# Mutating an antibody Fv against a Salvia late embryogenesis abundant protein

The target is the late embryogenesis abundant protein D-34-like from Salvia, and the binder is an antibody Fv.

Target sequence: MNTNEEESPKAAEPIKYGDVFSVSGELAAAPIAPQDAAAVAAAEKSVLGVTPRSGVALVMKSAAEHNEQHGFVRHDDVTAAVKESGTEIAETTVVGHRLISESVGGQLLWRFTMDE

Starting design: VH: DVQLQESGPSLVKPSQTLSLTCSVTGDSIDSTIWSWIRKFPGNRLEYMGYVFINDITFYNPSLKSRISITRDTSKNQYYLDLNSVTTEDTATYYCANRQLEYWGQGTLVTVSA VL: DIVLTQSPATLSVTPGNSVSLSCRASQSIYNNLHWYQQKSHESPRLLIKFASTRLSGIPSRFSGSGSGTDFTLSINSVETEDFGMYFCQQSFQLPPTFGGGTKLEIK

Predicted complex (target, then binder):
């Protein structure tokens, strides 16, 4: 009931996975959800020990906050991709660098390097 | 349809700050990640960085701490500042969206004494 | 950074003939390779995304192929408006990087 009074009437559009990542299919059209961002952030901390500046979670958190503030998603929303297929963070060590890959729903969101 | 247009000075002196504006129409600047790219004489393209909402940025390490990309939602614009320029920063500067599908027309900036 | 090497640097062709342009990545980028055309005094124009997907409005004489490290842009029956620079670009890893370009010129 009271959530309608908090909803912004702005003409803004939801920020979708396809707007910020090179992904396809149903994921590309899905608004980035707060629980998706939380899941990736938790995975980054678990696997990497830190929240990397070049990582996906910071972008997802900002997008999810935008979507929630404008009423496109609720705080407890999670996309089907994360709910059913989850998130994945893979790390490979190359000379002098850690190469990080971050995926949602089996699709690579992006890759970056971290210094050792 | 999304349109981007660069604006700013065409001549900058060495050691000064190069400052450019990208004006976006047909889409909200809050909708996605927006980029700056430059093309040097000799046809070398360099991705400079991007900006997103909540001050989220990425800067190419090749530019070190010289680059700043900022945005103004009320004007639907985003900006490039490149500090301490040298003649090696002479290039055509482009704004573009995240996927590098929509580009501005480009603006030539010459760094010369 | 991922290095993209384009060859040849210059390709001279008589209109009506077909050409192939090469882009080689320093490591596998899967299909995350995109092709651009840039004519004099214009901004880059995206032709092919994800190695082989032609954008709407791009003539069918343009096609892309390859995956992993070796990619090819093919232009069948080159027309006079096709002369200019062609760049490949990878979106696999930050920062995005570009090849050095191939200049397509009239023979």
């Amino acid at each position: 009931m009271n959530t309608n009074e908090e909803e912004s009437p702005k003409a803004a559009e939801p920020i979708k996975y396809g707007d910020v990542f090179s992904v396809s299919g149903e994921l590309a059209a899905a608004p980035i959800a707060p629980q998706d961002a939380a899941a990736v952030a938790a995975a980054e901390k678990s696997v990497l020990g830190v929240t990397p500046r070049s990582g996906v979670a910071l972008v997802m958190k900002s997008a999810a906050e935008h979507n929630e503030q404008h009423g496109f998603v609720r705080h407890d929303d999670v996309t089907a991709a994360v709910k059913e297929s989850g998130t994945e963070i893979a790390e490979t060590t190359v000379v002098g660098h850690r190469l990080i890959s971050e995926s949602v729903g089996g699709q690579l969101l992006w890759r970056f390097t971290m210094d050792e | 349809d999304v349109q981007l247009q660069e604006s700013g000075p065409s001549l900058v002196k060495p050691s000064q700050t190069l400052s450019l504006t990208c004006s976006v129409t047909g889409d909200s600047i809050d909708s996605t990640i927006w980029s700056w790219i430059r093309k040097f004489p000799g046809n070398r393209l360099e991705y400079m960085g991007y900006v997103f909402i909540n001050d989220i940025t990425f800067y190419n390490p090749s530019l070190k701490s010289r680059i700043s990309i900022t945005r103004d939602t009320s004007k639907n614009q985003y900006y490039l500042d490149l500090n301490s320029v040298t003649t090696e920063d002479t290039a055509t500067y482009y704004c573009a969206n995240r996927q590098l599908e929509y580009w501005g027309q480009g603006t030539l900036v010459t760094v010369s004494a | 950074d991922i290095v993209l090497t384009q060859s040849p640097a210059t390709l001279s062709v008589t209109p009506g003939n077909s050409v192939s342009l090469s882009c080689r990545a320093s490591q596998s980028i899967y299909n995350n390779l995109h092709w651009y055309q840039q004519k004099s005094h214009e901004s880059p124009r995206l032709l092919i995304k994800f190695a082989s997907t032609r954008l709407s409005g791009i003539p069918s004489r343009f096609s892309g192929s390859g995956s992993g490290t070796d990619f090819t842009l093919s232009i069948n029956s080159v027309e006079t408006e096709d002369f200019g620079m062609y760049f490949c670009q990878q979106s696999f890893q930050l920062p995005p990087t570009f090849g050095g370009g191939t200049k397509l010129e009239i023979k």

All structures and binding outcomes here are computed rather than measured. Residues are numbered sequentially along each chain, not by an antibody scheme.

In the starting design, heavy-chain F52 in CDR-H2 lies against target I15, V20, V59, S62 and A63, while its neighbors I53 and N54 meet the target helix around S62. Heavy-chain T32, R98 and Q99 hydrogen-bond to the target backbone at D19, V20 and G18, respectively. Light-chain F50 rests on target S22, and CDR-L3 runs along the target strand carrying L108, W110 and R111.

Each mutant is made from, and compared with, the baseline: the best design so far.

## Heavy-chain F52V

Compared with the baseline, F52V produces far looser predicted binding. The phenylalanine ring spans target I15, V20, V59, S62 and A63, and with valine the Fv has no reliable placement. Valine is also hydrophobic, but probably too short to cover this largely nonpolar patch.

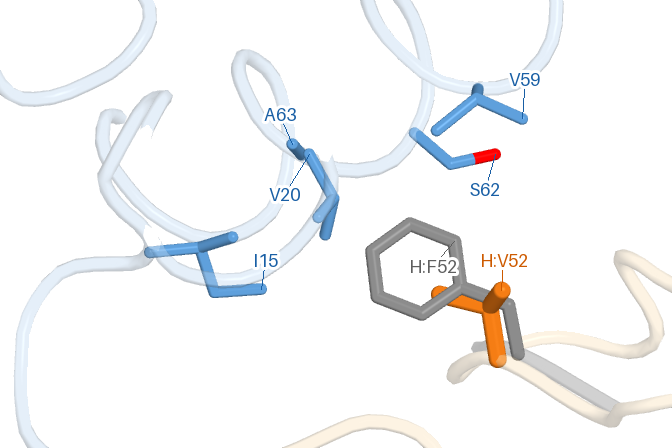
Heavy-chain F52V is overlaid on the baseline pose, with the old side chain gray, the new one orange, and target I15, V20, V59, S62 and A63 blue. Each close-up shows one of several predicted models, with close polar atoms joined by dashes; some don't hold up in repeat predictions, and the text doesn't count them.

## Heavy-chain F52L

Predicted binding with F52L worsens sharply. Leucine is longer than valine, yet it too leaves the complex poorly defined. Together, these mutants suggest that the patch around target V20 and V59 needs the broad face of a ring as well as hydrophobicity.

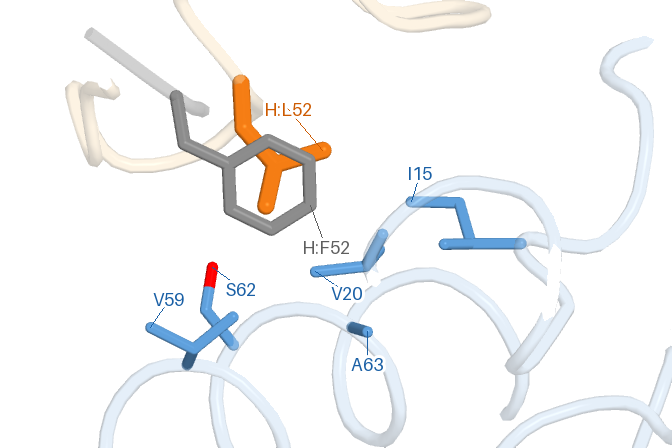
Heavy-chain F52L is shown with target I15, V20, V59, S62 and A63.

## Heavy-chain Y50P

Y50P is expected to leave the Fv a much weaker binder. The tyrosine only grazes target V59 and W110, but the mutant finds no dependable binding position. Proline restricts the backbone and lacks an amide hydrogen, so it may distort the start of CDR-H2.

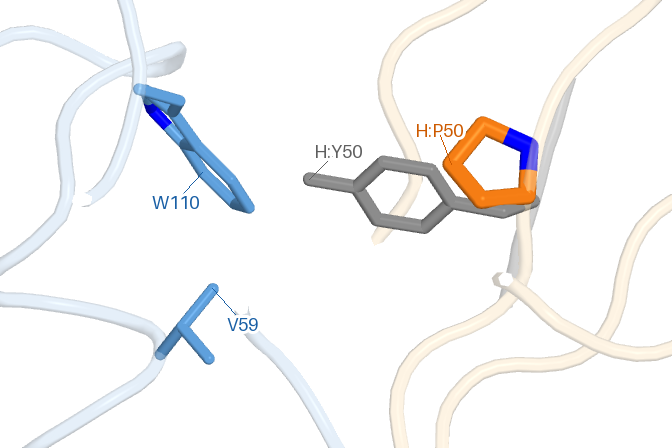
Heavy-chain Y50P is overlaid on the baseline pose beside target V59 and W110.

## Heavy-chain D30G/N54P with light-chain F50L

Heavy-chain D30G/N54P with light-chain F50L produces far looser modelled binding than the baseline. Beforehand, heavy-chain D30 skims target I15 and H66, heavy-chain N54 hydrogen-bonds to target S62, and light-chain F50 covers target S22. The mutant's placement is uncertain. Altered loop flexibility or the lost ring could be responsible, but the effects cannot be separated.

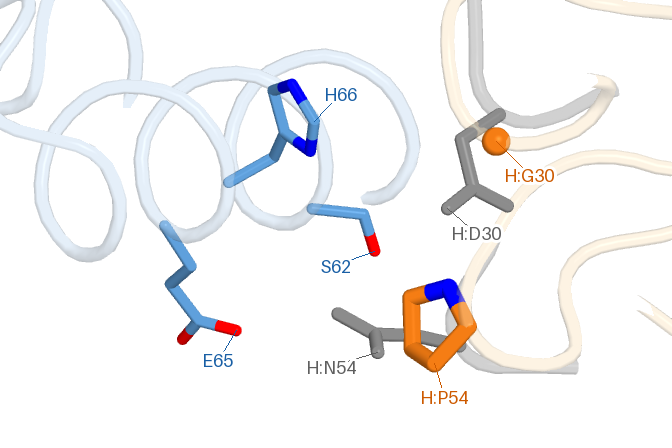
Heavy-chain D30G/N54P is shown with target S62, E65 and H66.

## Heavy-chain R98L

Computed binding with R98L worsens greatly. Arginine hydrogen-bonds to the backbone of target V20 and lies against V20 and W110, whereas the leucine mutant has no settled pose. Leucine's side chain cannot donate a hydrogen bond, so the loss of polarity and reach is a likely cause.

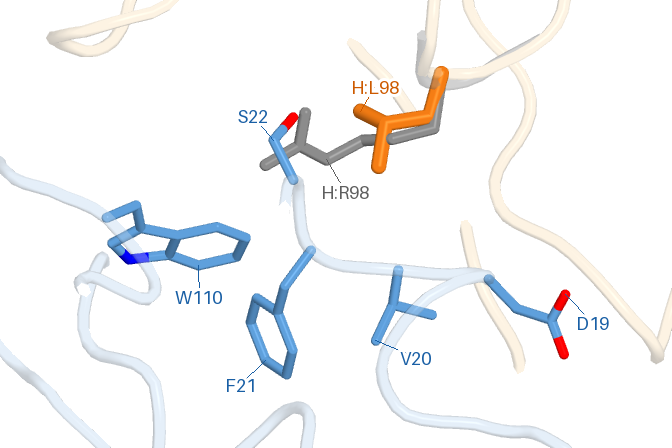
Heavy-chain R98L is overlaid on the baseline pose with target D19, V20, F21, S22 and W110.

## Light-chain F92W

F92W is predicted to make the Fv a far weaker binder. Phenylalanine nestles against target L108 and R111, and no clear arrangement emerges with tryptophan. The larger ring system may fit poorly beside this strand, even though it is still aromatic.

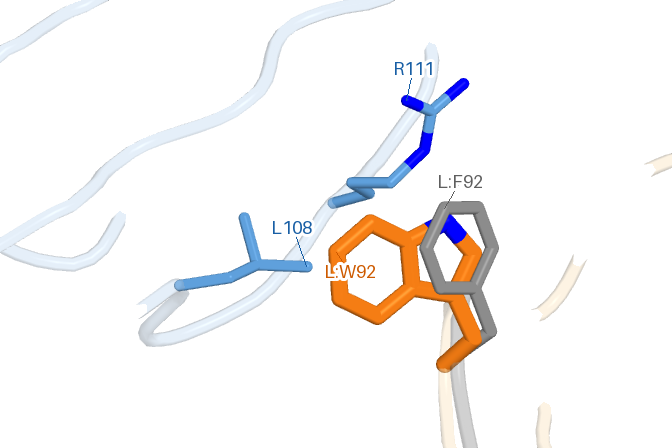
Light-chain F92W is overlaid on the baseline pose beside target L108 and R111.

## Light-chain F92R

Relative to the baseline, F92R gives much looser predicted binding. The ring's contacts with target L108 and R111 give way to an unresolved interface. Arginine would put a positive charge near target R111, but since neutral tryptophan also fares badly, phenylalanine's shape probably matters too.

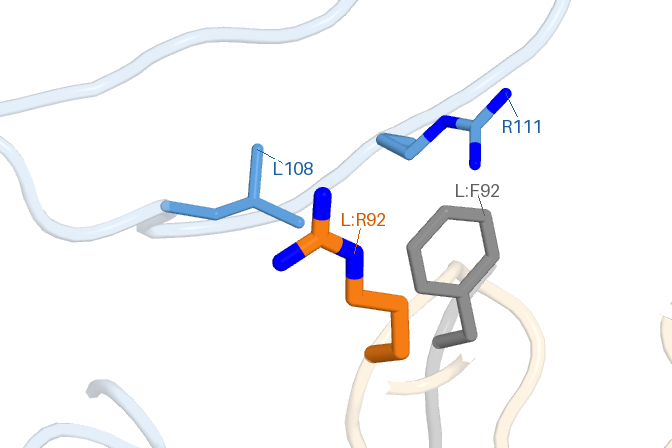
Light-chain F92R is shown with target L108 and R111.

## Heavy-chain S31V

Modelled binding with S31V falls steeply. Serine makes only glancing contact with target I15 and D19, which does little to explain why the valine mutant cannot be placed reliably. CDR-H1 may need a small or polar residue here.

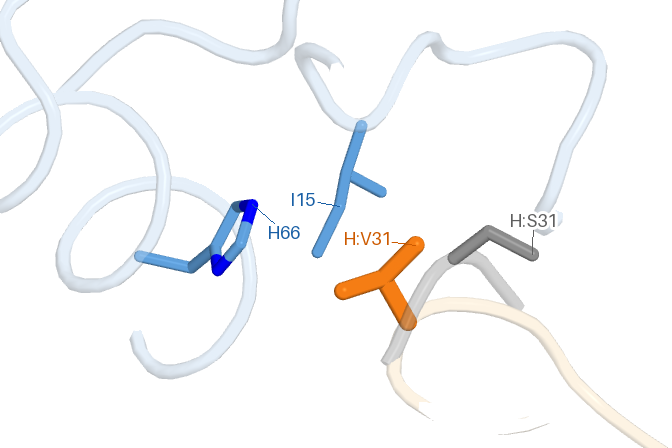
Heavy-chain S31V is shown with target I15 and H66.

## Heavy-chain T32L

T32L leaves the Fv a much weaker binder in the prediction. Threonine sits against target D19 and hydrogen-bonds to its backbone, while leucine yields no convincing complex. Trading a compact hydroxyl-bearing side chain for a bulkier nonpolar one plausibly breaks that bond. The starting design remains the baseline.

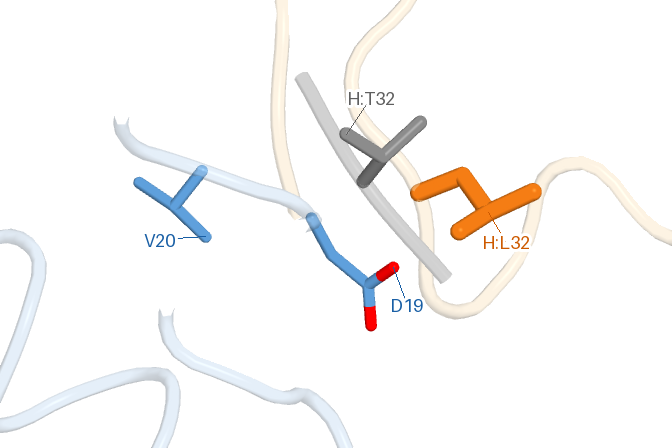
Heavy-chain T32L is shown with target D19 and V20.

## Heavy-chain I33L/W34Y/N54G

I33L/W34Y/N54G produces tighter predicted binding than the baseline. Heavy-chain L33 touches target V20 as isoleucine did, and position 34 has no lasting target contact before or after. Heavy-chain G54 gives up asparagine's hydrogen bond to target S62 and only brushes that residue.

The pose also shifts. The backbone of heavy-chain I53 now hydrogen-bonds to target S62, and heavy-chain R98 gains contact with target F21 and a hydrogen bond to target S22. The benefit may come from this reseating, although this mutant alone cannot assign it to any one mutation. All three are carried into the new baseline.

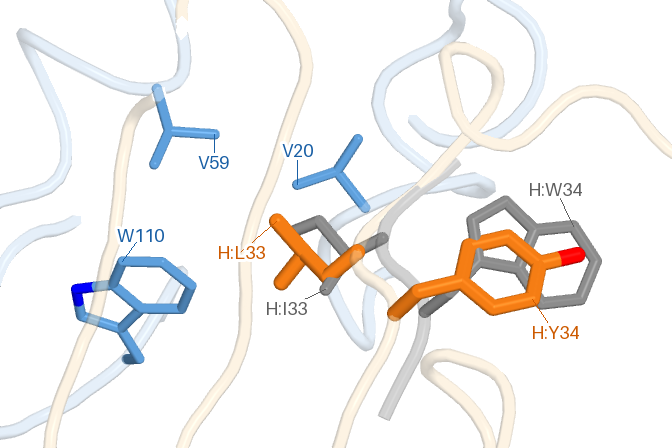
Heavy-chain I33L/W34Y is shown with target V20, V59 and W110.

## Heavy-chain G54D

Predicted binding with G54D holds about level. Aspartate restores close contact and a hydrogen bond from position 54 to target S62, but the backbone bond from heavy-chain I53 to that serine disappears. The new negative charge also sits near target E65. Gains and costs appear to cancel, and the baseline keeps glycine.

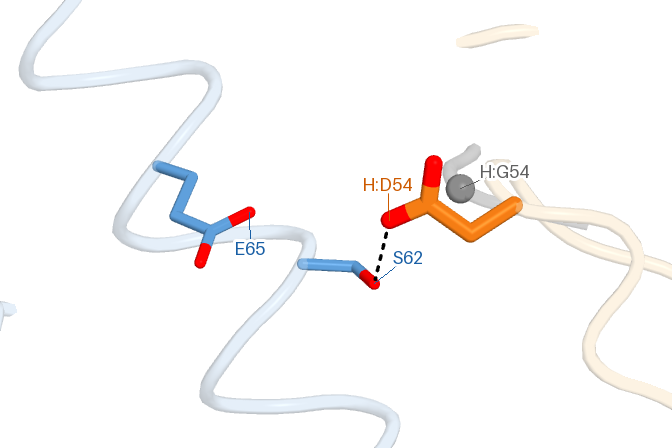
Heavy-chain G54D is shown with target S62 and E65.

## Heavy-chain S28A/F52W/I53K

S28A/F52W/I53K is expected to make the Fv a far weaker binder. In the baseline heavy chain, S28 touches target K10, F52 covers the nonpolar patch, and I53 lies against target S62 and H66. The mutant has no trustworthy pose. Tryptophan might crowd the patch, or lysine might suit the helix poorly, but neither is tested alone, and the set is discarded.

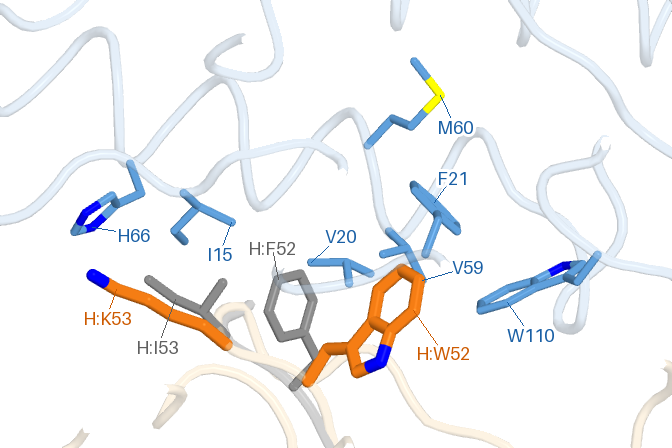
Heavy-chain F52W/I53K is overlaid on the baseline pose with target I15, V20, F21, V59, M60, H66 and W110.

## Heavy-chain L33I

The reversion L33I produces looser computed binding than the baseline. Both isomers contact target V20, but with isoleucine a hydrogen bond elsewhere, from light-chain Q27 to target R111, is lost. Side-chain branching may therefore influence how the whole Fv sits. This isolates one of the earlier combined mutations and shows that leucine contributes in this background, so it stays.

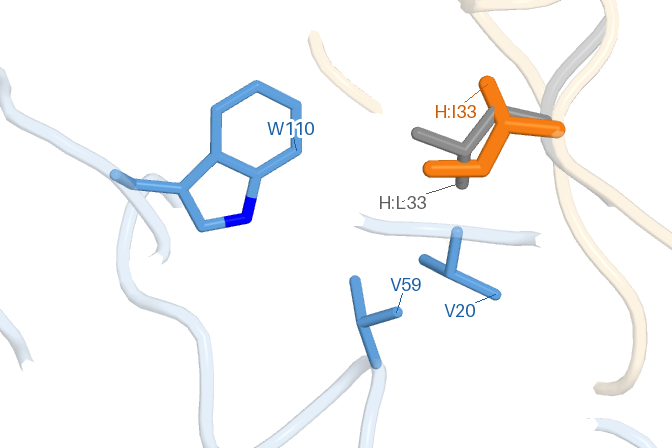
Heavy-chain L33I is shown with target V20, V59 and W110.

## Heavy-chain T32Y

Modelled binding with T32Y worsens severely. Threonine still hydrogen-bonds to the backbone of target D19 in the baseline, and tyrosine leaves the docking uncertain. Tyrosine has a hydroxyl too, but holds it much farther out. Taken with T32L, this suggests a need for a compact side chain, and threonine is retained.

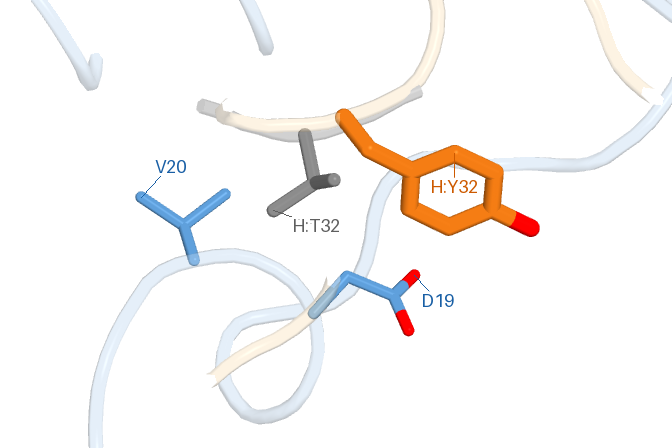
Heavy-chain T32Y is shown with target D19 and V20.

## Heavy-chain E101R

E101R is predicted to leave the Fv a stronger binder. Neither residue makes persistent contact with the target, but their CDR-H3 neighbors change partners. Heavy-chain R98 forms a salt bridge with target D19, giving up its contacts with target V20 and F21 and its hydrogen bond to S22. Heavy-chain Q99 gains hydrogen bonds to the target backbone at D19 and V20.

The charge reversal seems to act indirectly, perhaps by removing an acid that competes with target D19 for heavy-chain R98. E101R joins the baseline.

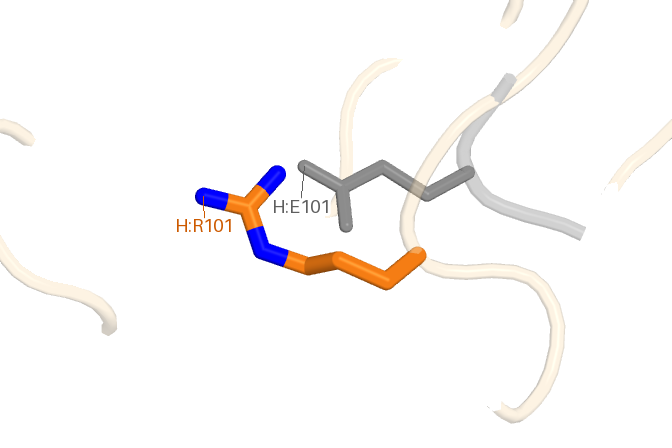
Heavy-chain E101R is shown with no target residue near enough to draw.

## Heavy-chain L33T/I53H with light-chain F50S

Against the baseline, heavy-chain L33T/I53H with light-chain F50S gives far looser predicted binding. Before the change, heavy-chain L33 meets target V20 and W110, heavy-chain I53 meets target S62 and H66, and light-chain F50 meets target S22 and V23. Afterward, no pose is well supported. Each mutation makes a hydrophobic contact residue more polar, which may be the shared cost, though none can be singled out. The baseline is unchanged.

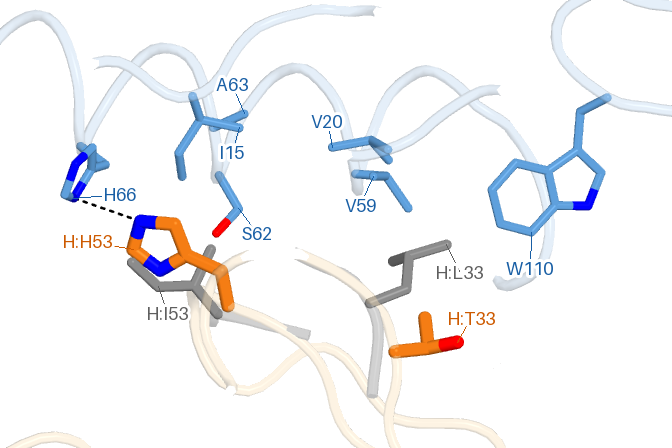
Heavy-chain L33T/I53H is shown with target I15, V20, V59, S62, A63, H66 and W110.

## Light-chain N32K

Predicted binding with N32K improves greatly. Asparagine has no consistent target contact, whereas lysine hydrogen-bonds to the backbones of target S22 and L108 and lies along L108. Light-chain S91 also gains a hydrogen bond to target S22, while heavy-chain Q99 loses its bond to target D19.

Lysine's length probably lets its amino group reach backbone carbonyls that asparagine cannot, bridging a target loop and strand. N32K is carried forward.

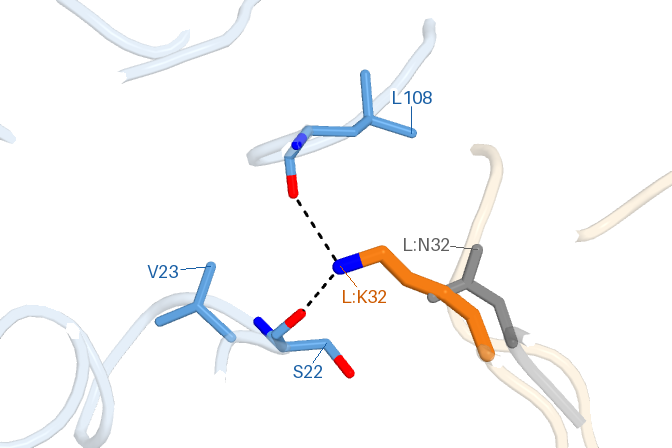
Light-chain N32K is shown with target S22, V23 and L108.

## Light-chain K32R

K32R is expected to leave the Fv about as good a binder. Arginine keeps the backbone hydrogen bonds to target S22 and L108 and still rests against L108. Heavy-chain Q99 adds contact with target V20, without evident benefit. Either long, positive side chain appears to serve, and the baseline keeps lysine.

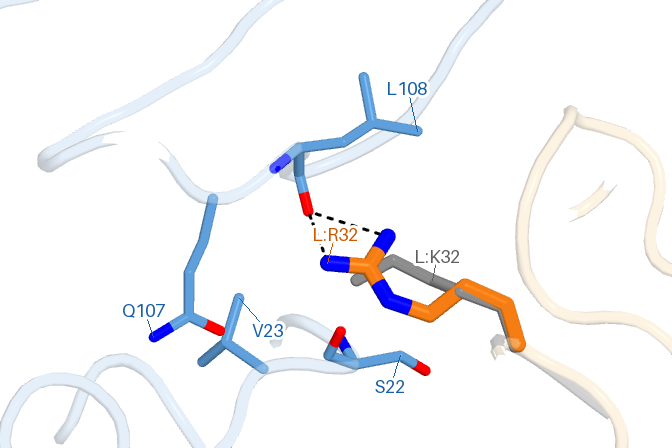
Light-chain K32R is shown with target S22, V23, Q107 and L108.

## The resulting design

The best design carries heavy-chain I33L/W34Y/N54G/E101R and light-chain N32K. It is predicted to bind far better than the starting design, with a confidently modelled interface.

Final sequences: VH: DVQLQESGPSLVKPSQTLSLTCSVTGDSIDSTLYSWIRKFPGNRLEYMGYVFIGDITFYNPSLKSRISITRDTSKNQYYLDLNSVTTEDTATYYCANRQLRYWGQGTLVTVSA VL: DIVLTQSPATLSVTPGNSVSLSCRASQSIYNKLHWYQQKSHESPRLLIKFASTRLSGIPSRFSGSGSGTDFTLSINSVETEDFGMYFCQQSFQLPPTFGGGTKLEIK

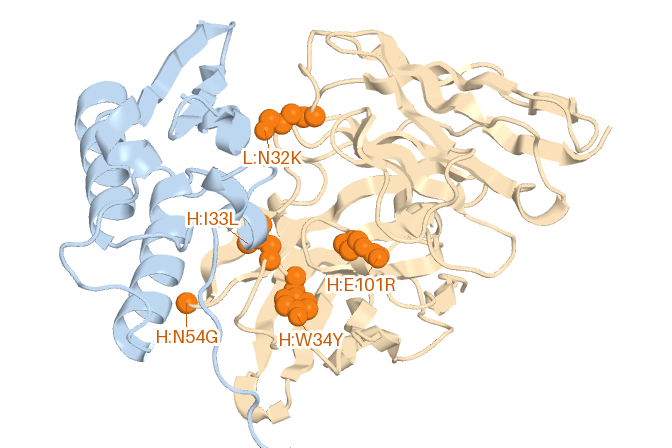
The whole final complex is shown with the target pale blue, the binder pale orange, and side chains that differ from the start as orange spheres.

## What this target wants from a binder

The predictions favor closely fitted hydrophobic side chains: phenylalanine at heavy-chain 52 over target I15, V20, V59 and A63, leucine at heavy-chain 33 against target V20, and phenylalanine at light-chain 92 against target L108 and R111. In the final model, the backbones of light-chain F92 and L94 also pair with that of target R111.

Around these contacts, they favor hydrogen-bond donors of suitable length. Compact threonine at heavy-chain 32 suits the backbone of target D19, while lysine or arginine at light-chain 32 reaches the backbones of target S22 and L108. Arginine is preferred at heavy-chain 98, where it pairs with target D19, and at heavy-chain 101, where it seems to help indirectly. Heavy-chain 54 accepts glycine or aspartate, with target S62 hydrogen-bonded either way.

The predictions argue against smaller aliphatic residues at heavy-chain 52, tryptophan or arginine at light-chain 92, bulky residues at heavy-chain 32 and leucine at heavy-chain 98. They also disfavor proline at heavy-chain 50 and valine at heavy-chain 31, so a residue with little target contact is not necessarily free to change.